Student: The target is a KTSC domain-containing protein: MRPREEFFSREDRYSLGFDDESGRYVVSSPVSTGVVDYEEYFELTASQYAQMLADPATAVTFIEECRRREHDDLLMQQPGWNRGTPV

The starting binder is an antibody Fv, numbered sequentially along each chain: VH: QVQLVQSGAEVKKPGASVKVSCKAFGYTFTPYIMHWVRQAPGQGLEWVGWIVIAIGVTNYAQKFQGRVTMTRDTSISTAYMELSRLRSDDTAVYYCARTQYNRGGLDIWGQGTMVTVSS VL: DIQMTQSPSSVSASVGDRVTIACRASESIKKRLNWYQQRPGKAPQLLIYAADNLHSGVPSRFSGSGSGTDFTLTINSLQPEDFATYYCQQTSNGIFTFGGGTKLEIK

Computed backbone of the complex, before any changes:
Amino acid sequence: MRPREEFFSREDRYSLGFDDESGRYVVSSPVSTGVVDYEEYFELTASQYAQMLADPATAVTFIEECRRREHDDLLMQQPGWNRGTPV
Amino acid sequence: QVQLVQSGAEVKKPGASVKVSCKAFGYTFTPYIMHWVRQAPGQGLEWVGWIVIAIGVTNYAQKFQGRVTMTRDTSISTAYMELSRLRSDDTAVYYCARTQYNRGGLDIWGQGTMVTVSS
Amino acid sequence: DIQMTQSPSSVSASVGDRVTIACRASESIKKRLNWYQQRPGKAPQLLIYAADNLHSGVPSRFSGSGSGTDFTLTINSLQPEDFATYYCQQTSNGIFTFGGGTKLEIK
């Protein structure tokens, strides 16, 4: 998956973008298995996406919830057996 | 050279609508958020709402829900605010002001548009 | 909605004075607070963002402080051009709320 990045936060380690293939807005953050680093993508409504662009606190709150695995129902790609952990 | 230029003053009767424009100069328009802020004569600043220019999604203050519509035309770098069912207490100067994604304030303001609603 | 309370509503001071203006939020907004200056007949101008960051081109006699619910704008060595109304603004939760303003008058 290669969403078009609209915003990147180096400090809080997340990206906001749009996935042309699915037509979905996404937030992503990096995870690692210790060997392989990759991005986990979470589907957003247009309203959530806009609010995260306008209000960094909303974005950080949501991505920290994702890191605690509280939004796995929004994962665009189901994790395999060896799921990475937040980095 | 970075500036926001707003349309001219409007005089309207109660029940009418007004559409104010805000044209951006000197910067790339799309990766910003445009806010609208109003100020009644002798009063403080009141936030009306914002529009994310890139995607056209809006957020309005509760008191304006159902009466305000914010739009933009990225081909001419222009944002719009339309306020309907005008009443006398909508008399105010209306400002557009931009902010960046992530931290920051309203760093560039338009000159303001006076909207007068009178019988 | 988050309520913002500014105090005082007006203050009289002399050139050279140190002036302090307070802003209080009804709940924690961390450092998500901006300060603006508005001179009569002009659009507002950004002074301070994120509670304590001085906007580019703003004189160093202006400073902001605070976190959570209580915030302060300080003007050291007041100048004649500092005659204006000052507004705080919270930027938490995607709704942007201004304080009621503080009018700064000379003498």
């Amino acid at each position: 998956m290669r969403p078009r990045e609209e915003f990147f936060s180096r400090e809080d380690r997340y990206s906001l973008g749009f996935d042309d293939e699915s037509g979905r807005y996404v937030v992503s953050s990096p995870v690692s298995t210790g060997v392989v680093d990759y991005e986990e993508y979470f589907e957003l409504t247009a309203s959530q996406y806009a609010q995260m662009l306008a209000d960094p606190a909303t974005a950080v709150t949501f991505i920290e919830e994702c890191r605690r695995r509280e939004h796995d129902d929004l994962l665009m790609q189901q994790p395999g057996w060896n799921r990475g952990t937040p980095v | 050279q970075v500036q926001l230029v707003q349309s001219g003053a409007e005089v309207k009767k109660p029940g009418a609508s007004v559409k104010v424009s805000c044209k951006a100069f000197g910067y790339t328009f799309t990766p910003y958020i445009m806010h609208w802020v109003r100020q009644a004569p002798g009063q403080g600043l009141e936030w009306v709402g914002w529009i994310v220019i890139a995607i056209g999604v809006t957020n309005y203050a509760q008191k304006f829900q159902g009466r305000v519509t914010m739009t933009r035309d990225t081909s001419i770098s222009t944002a719009y605010m339309e306020l309907s069912r005008l009443r006398s207490d909508d008399t105010a100067v209306y400002y557009c002001a931009r902010t960046q994604y992530n931290r920051g304030g309203l760093d560039i303001w338009g000159q303001g548009t006076m909207v007068t609603v009178s019988s | 909605d988050i309520q913002m309370t500014q105090s005082p509503s007006s203050v009289s001071a002399s050139v050279g004075d140190r002036v302090t203006i307070a802003c209080r939020a009804s709940e924690s907004i961390k450092k998500r607070l901006n300060w603006y200056q508005q001179r009569p007949g002009k659009a507002p101008q950004l002074l301070i963002y994120a509670a304590d960051n001085l906007h580019s081109g703003v004189p160093s006699r202006f400073s902001g402080s605070g976190s959570g619910t209580d915030f302060t704008l300080t003007i050291n060595s007041l100048q004649p051009e500092d005659f204006a109304t000052y507004y705080c603004q919270q930027t938490s939760n995607g709704i942007f709320t201004f304080g009621g303003g503080t009018k700064l008058e000379i003498k």

Where do they meet?

Tutor: Mainly along a helical, alanine-rich stretch of the target from A46 to T58, with D55 in a loop and strand residues E6, F7 and Y25 nearby. In CDR-H2, heavy-chain W50, V52, I55 and V57 gather around target A50. In CDR-H3, heavy-chain Y101 and N102 lie against target F7, while the backbone of light-chain N93 and G94 hydrogen-bonds to target D55. All structures and binding effects here are predictions, so experiments might disagree.

Student: Is heavy-chain V52M with light-chain R32Y worth synthesizing for tighter binding?

Tutor: No, it is predicted to bind worse. Heavy-chain V52 rests on target A50 and light-chain R32 on target A57. This design cannot be placed reliably on the target, so its new contacts are unknown, and either substitution could be responsible.

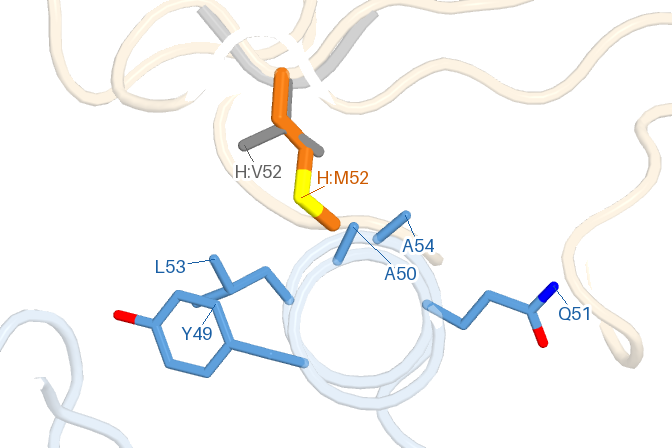
Heavy-chain V52M laid onto the earlier pose near target A50 and L53, with the old side chain gray, the new one orange and target residues blue. Only one of the repeated predictions is pictured each time, with dashes for its possible hydrogen bonds; the description keeps to bonds found in a majority of the models.

Student: Can heavy-chain N102L with heavy-chain R103H out-bind the starting design?

Tutor: No, its predicted binding falls short. Heavy-chain N102 touches target F7 and P56, while heavy-chain R103 has no consistent partner. That makes the branched leucine the likelier culprit, but there is no dependable pose to confirm it.

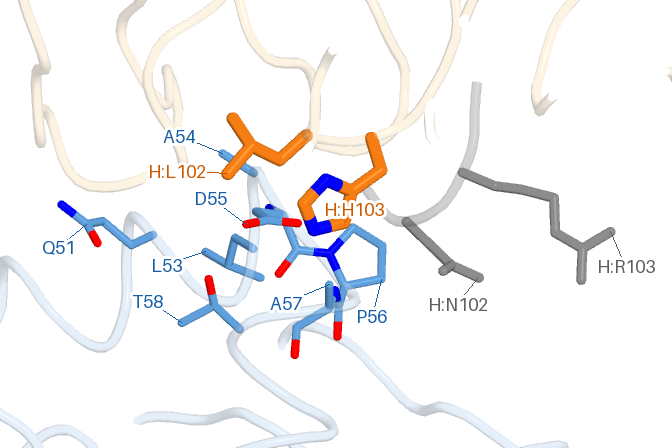
Heavy-chain N102L and R103H overlaid on the earlier pose, near target L53, D55 and P56.

Student: Is the effect of heavy-chain P31K with light-chain T91V on affinity positive, negative or null?

Tutor: Positive, by a large predicted margin. In CDR-H1, proline only grazes target E6, whereas the long, positively charged lysine forms a salt bridge with it. In CDR-L3, valine trades threonine's hydroxyl for a methyl and turns a marginal contact with target D55 into packing. Heavy-chain I55 loses its contact with target A50. The credit cannot be divided, and both substitutions carry forward in the best design so far.

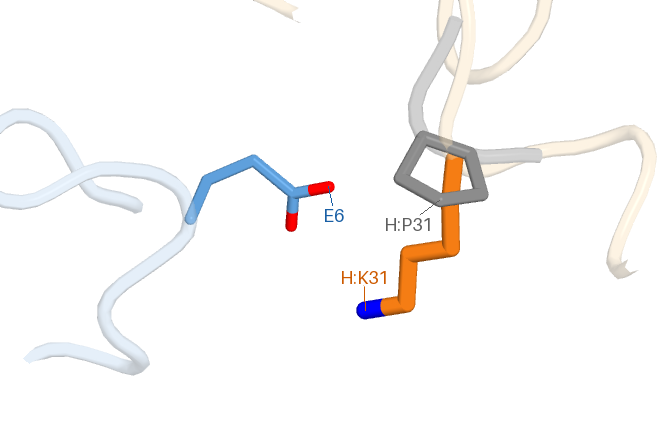
Heavy-chain P31K beside target E6.

Student: Does adding heavy-chain Y101N and light-chain R32Y make it a weaker binder?

Tutor: Yes, far weaker in the prediction. Heavy-chain Y101 hydrogen-bonds to target E6 and packs against target E6, F7 and L53. Asparagine is probably too small to cover that patch. However, the light-chain arginine on target A57 is replaced too, and no clear binding arrangement emerges.

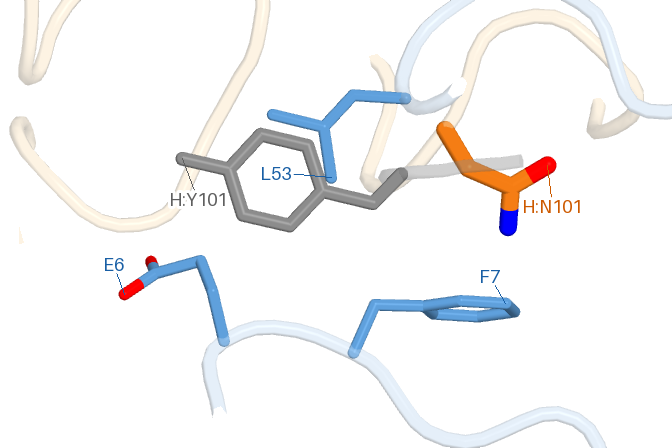
Heavy-chain Y101N placed on the earlier pose, with target E6, F7 and L53.

Student: Choose one label for light-chain R32F with light-chain N93Y: beneficial, detrimental or neutral.

Tutor: Detrimental, with a large computed loss. In the best design so far, light-chain R32 meets target A57, and the backbone of light-chain N93 hydrogen-bonds to target Q51 and D55. Tyrosine has the same backbone groups, but the new rings may disturb how the loops sit. Without a reliable pose, that remains a guess.

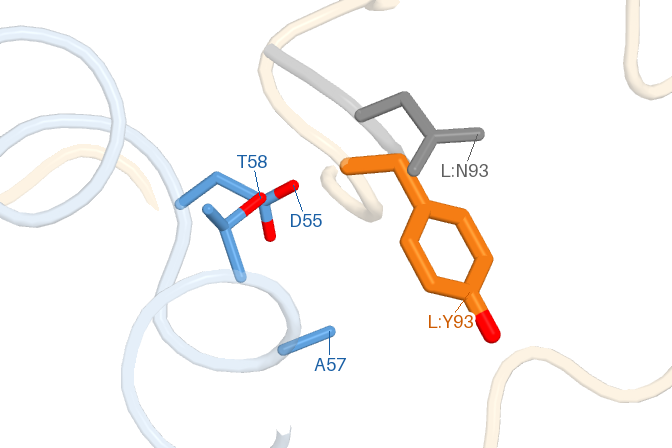
Light-chain N93Y laid onto the earlier pose near target D55, A57 and T58.

Student: Does heavy-chain N102I push affinity up or down?

Tutor: Down, and the predicted drop is large. Heavy-chain N102 is closely surrounded: it packs against target F7 and P56 and hydrogen-bonds to target Y14 and the backbone of target M52. Its own backbone also bonds to that of target L53. Isoleucine's placement is uncertain, but its side chain cannot form hydrogen bonds and may crowd this space.

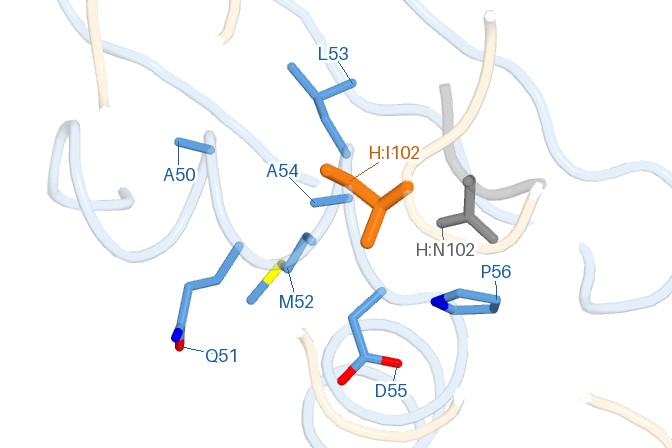
Heavy-chain N102I overlaid on the earlier pose, with target M52, L53 and P56.

Student: Would heavy-chain N102D with light-chain V91K be worth making?

Tutor: No, it is expected to bind worse. Aspartate loses the asparagine's hydrogen bonds and only brushes target F7 and P56. Where light-chain V91 packs against target D55, lysine merely skims target A54, D55 and P56. Putting a positive charge near an acidic residue does not guarantee a salt bridge.

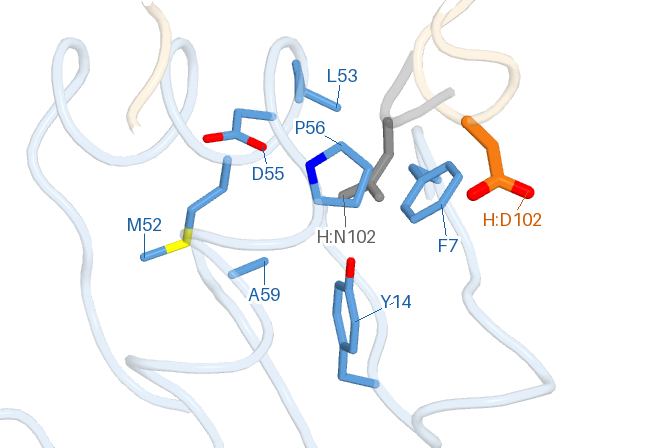
Heavy-chain N102D among target F7, Y14, M52, L53 and P56.

Student: Can heavy-chain W50M out-bind the best design so far?

Tutor: No, it is predicted to fall far short. Heavy-chain W50 spans target A50, Q51 and A54, while the methionine design has no trustworthy pose. Small alanines leave a helix face open to a broad ring, and a narrow side chain probably cannot cover it as well.

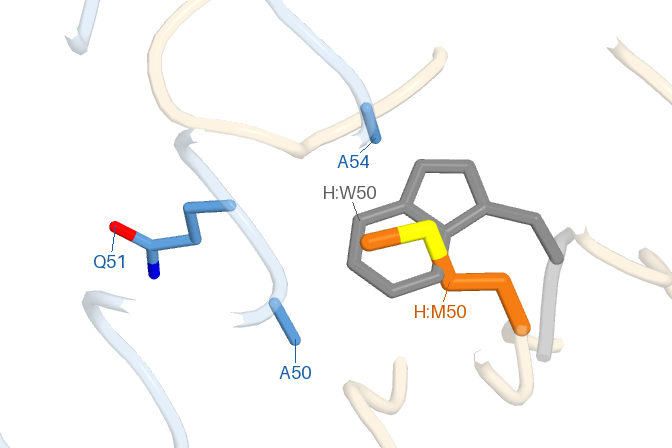
Heavy-chain W50M with target A50, Q51 and A54.

Student: Is the effect of heavy-chain V52Q with light-chain R32Y positive, negative or null?

Tutor: Strongly negative, as modelled. A longer, polar side chain replaces the compact valine on target A50, and a ring replaces the arginine on target A57. Their new contacts are unresolved. Every design with an aromatic at light-chain 32 fares worse, but each carries another substitution, so the ring's own effect is unknown.

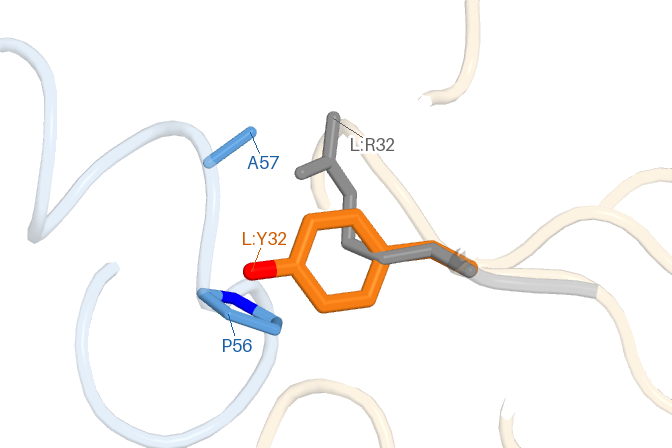
Light-chain R32Y placed on the earlier pose beside target P56 and A57.

Student: Does heavy-chain N102G weaken binding?

Tutor: No, predicted binding is far stronger, and the glycine joins the best design so far. Asparagine's packing and side-chain hydrogen bonds disappear, leaving only the backbone-to-backbone bond with target L53, so contacts alone do not explain the gain. Glycine may relieve crowding or allow a backbone shape that other residues find costly. That would also fit the leucine, isoleucine and aspartate designs.

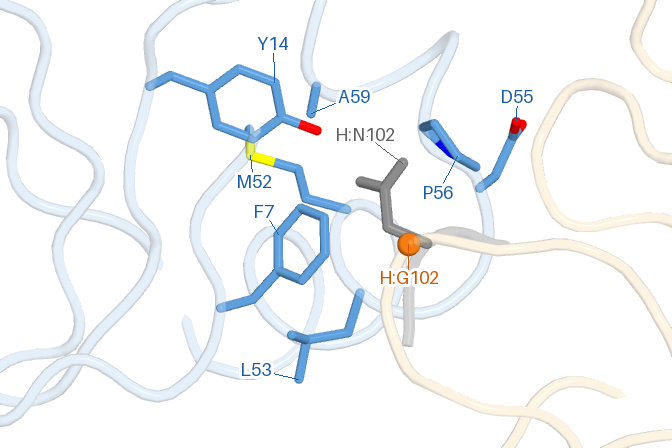
Heavy-chain N102G among target F7, Y14, M52, L53 and P56.

Student: Which label fits heavy-chain W50L with heavy-chain N59L: beneficial, detrimental or neutral?

Tutor: Detrimental, with much weaker binding expected. Heavy-chain L50 keeps only a faint touch on target A54 from the tryptophan's patch. Heavy-chain L59 reaches target S47, A50 and Q51, where asparagine has no steady contact. Heavy-chain V52 also gains packing with target L53, and light-chain N93 a backbone hydrogen bond to target T58. Given heavy-chain W50M, the likely reading is that these additions cannot make up for the ring.

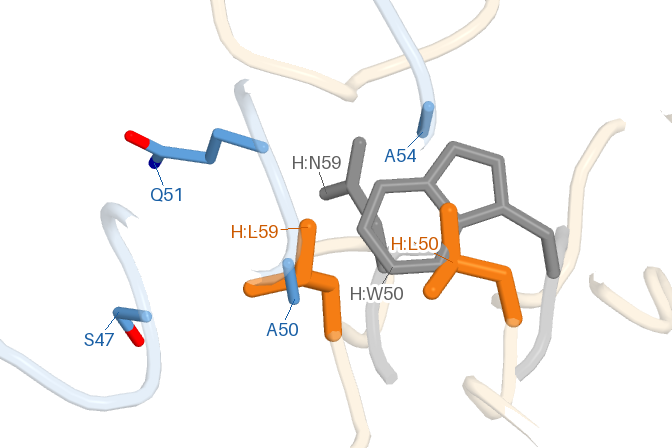
Heavy-chain W50L and N59L with target S47, A50, Q51 and A54.

Student: In your opinion, does heavy-chain T58A move affinity up or down?

Tutor: Neither direction, it seems from the prediction. Neither residue at this CDR-H2 position engages the target consistently. Heavy-chain V57 loses contact with target A46 at no evident cost, and the substitution is not kept.

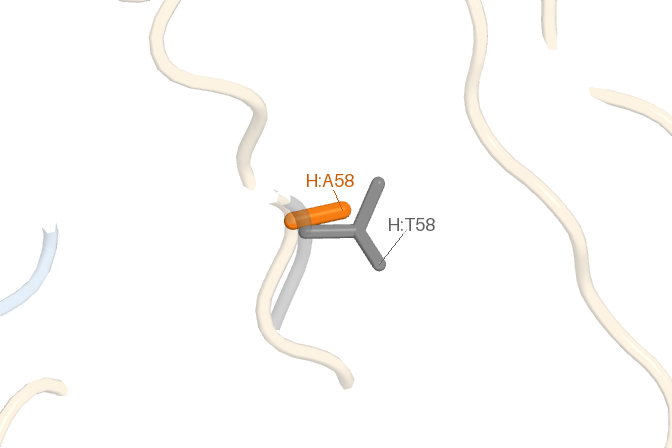
Heavy-chain T58A, with no target residue near enough to draw.

Student: Is heavy-chain Y101W worth synthesizing?

Tutor: No, it is predicted to bind far worse. Tryptophan meets target E6, F7 and L53 just as tyrosine does, so the contacts leave the loss unexplained. The larger ring may simply fit less comfortably.

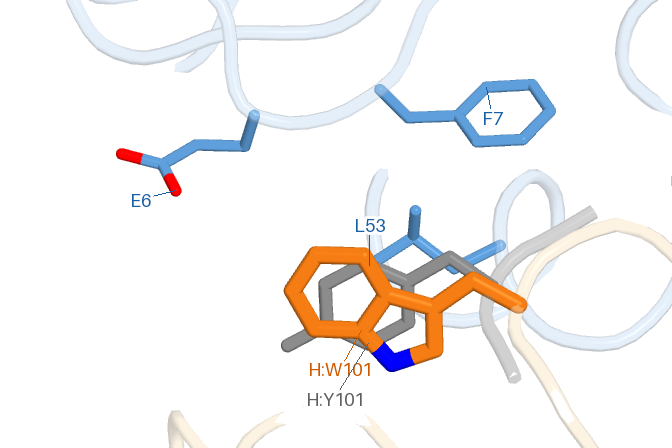
Heavy-chain Y101W with target E6, F7 and L53.

Student: Can heavy-chain G104T with light-chain G94N out-bind the best design so far?

Tutor: Yes, the prediction says it can, and both carry forward. Heavy-chain T104 packs against target P56, where glycine has no regular contact. Light-chain N94 keeps glycine's backbone hydrogen bond to target D55, adds packing against target Q51 and D55, and hydrogen-bonds to the backbone of target Q51. Both side chains appear to fill unused space, though either could supply most of the gain.

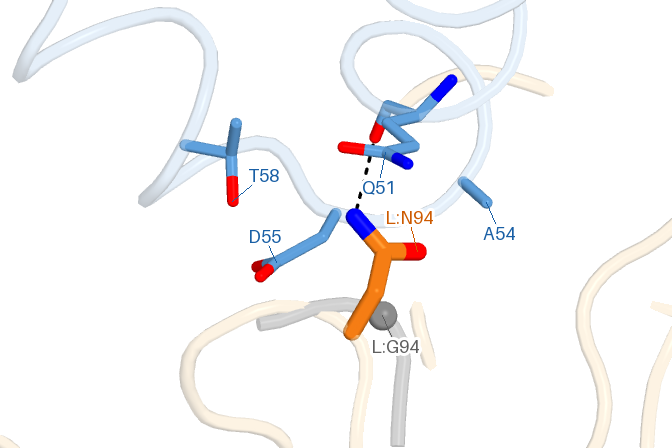
Light-chain G94N near target Q51, A54, D55 and T58.

Student: Does heavy-chain G102F make this a weaker binder?

Tutor: Yes, far weaker as computed. Glycine bonds backbone to backbone with target L53, whereas the phenylalanine design cannot be positioned with confidence. A bulky ring plausibly blocks that close approach.

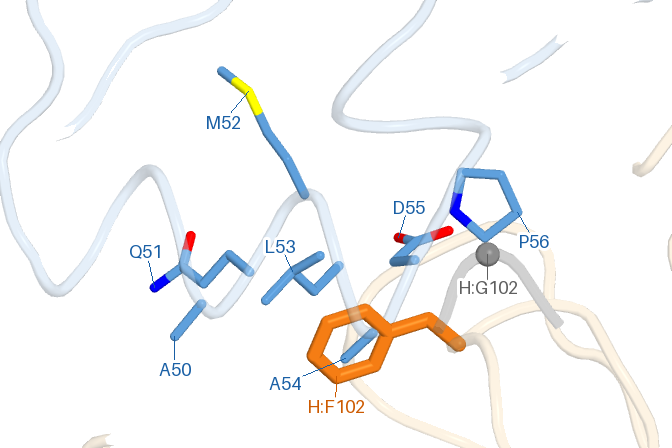
Heavy-chain G102F laid onto the earlier pose near target M52, L53 and P56.

Student: Is heavy-chain I33W with light-chain V91I beneficial, detrimental or neutral?

Tutor: Detrimental, with a large predicted loss. Heavy-chain I33 sits against target L53 and A54, and light-chain V91 against target D55. Both substitutions enlarge residues already touching the target, so crowding is plausible, but the new arrangement is uncertain and neither can be blamed alone.

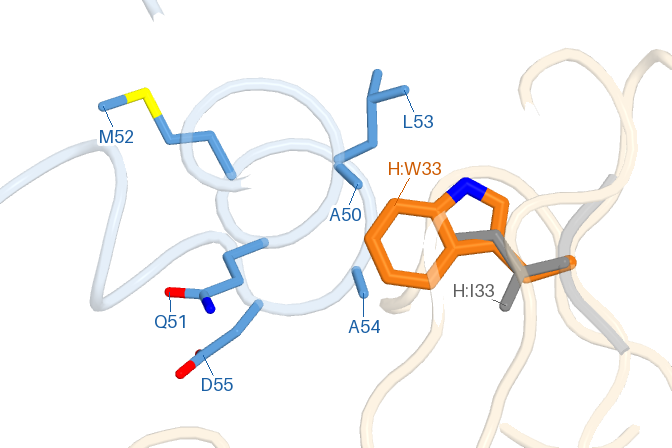
Heavy-chain I33W overlaid on the earlier pose near target L53 and A54.

Student: Which design ranks highest overall?

Tutor: The one with heavy-chain P31K, N102G and G104T plus light-chain T91V and G94N: VH: QVQLVQSGAEVKKPGASVKVSCKAFGYTFTKYIMHWVRQAPGQGLEWVGWIVIAIGVTNYAQKFQGRVTMTRDTSISTAYMELSRLRSDDTAVYYCARTQYGRTGLDIWGQGTMVTVSS VL: DIQMTQSPSSVSASVGDRVTIACRASESIKKRLNWYQQRPGKAPQLLIYAADNLHSGVPSRFSGSGSGTDFTLTINSLQPEDFATYYCQQVSNNIFTFGGGTKLEIK

It is predicted to bind far better than the starting design, and its interface is confidently modelled.

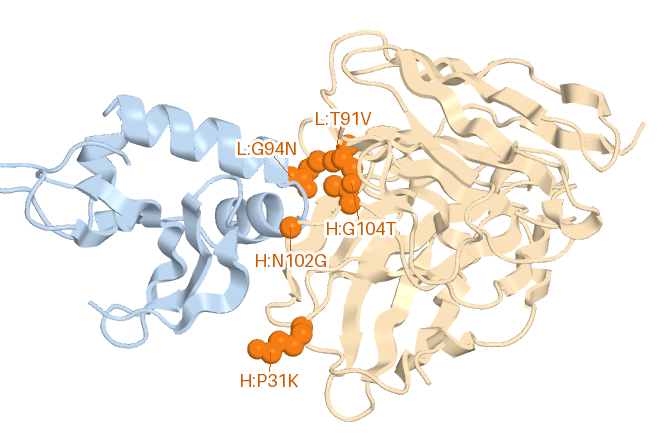
The whole final complex, with the target pale blue, the binder pale orange and side chains that differ from the start as orange spheres.

Student: What does this target want from a binder?

Tutor: The predictions favor hydrophobic cover for its helical face: a broad tryptophan at heavy-chain 50, with aliphatic heavy-chain I33, V52, I55 and V57 alongside. In CDR-H3 they favor tyrosine at heavy-chain 101, against target E6, F7 and L53, and glycine at heavy-chain 102, against the backbone of target L53. Heavy-chain 50, 101 and 102 have the clearest evidence, because single substitutions isolate them.

Around that core, paired substitutions support a positive lysine at heavy-chain 31 for target E6 and a small threonine at heavy-chain 104 for target P56. They also support compact light-chain V91 and polar light-chain N94 beside target D55, which the CDR-L3 backbone hydrogen-bonds.

The predictions argue against giving up the ring at heavy-chain 50, resizing heavy-chain Y101 or adding bulk at heavy-chain 102. More tentatively, they discourage larger residues at heavy-chain 33 and 52 or light-chain 91, and aromatics at light-chain 32 and 93.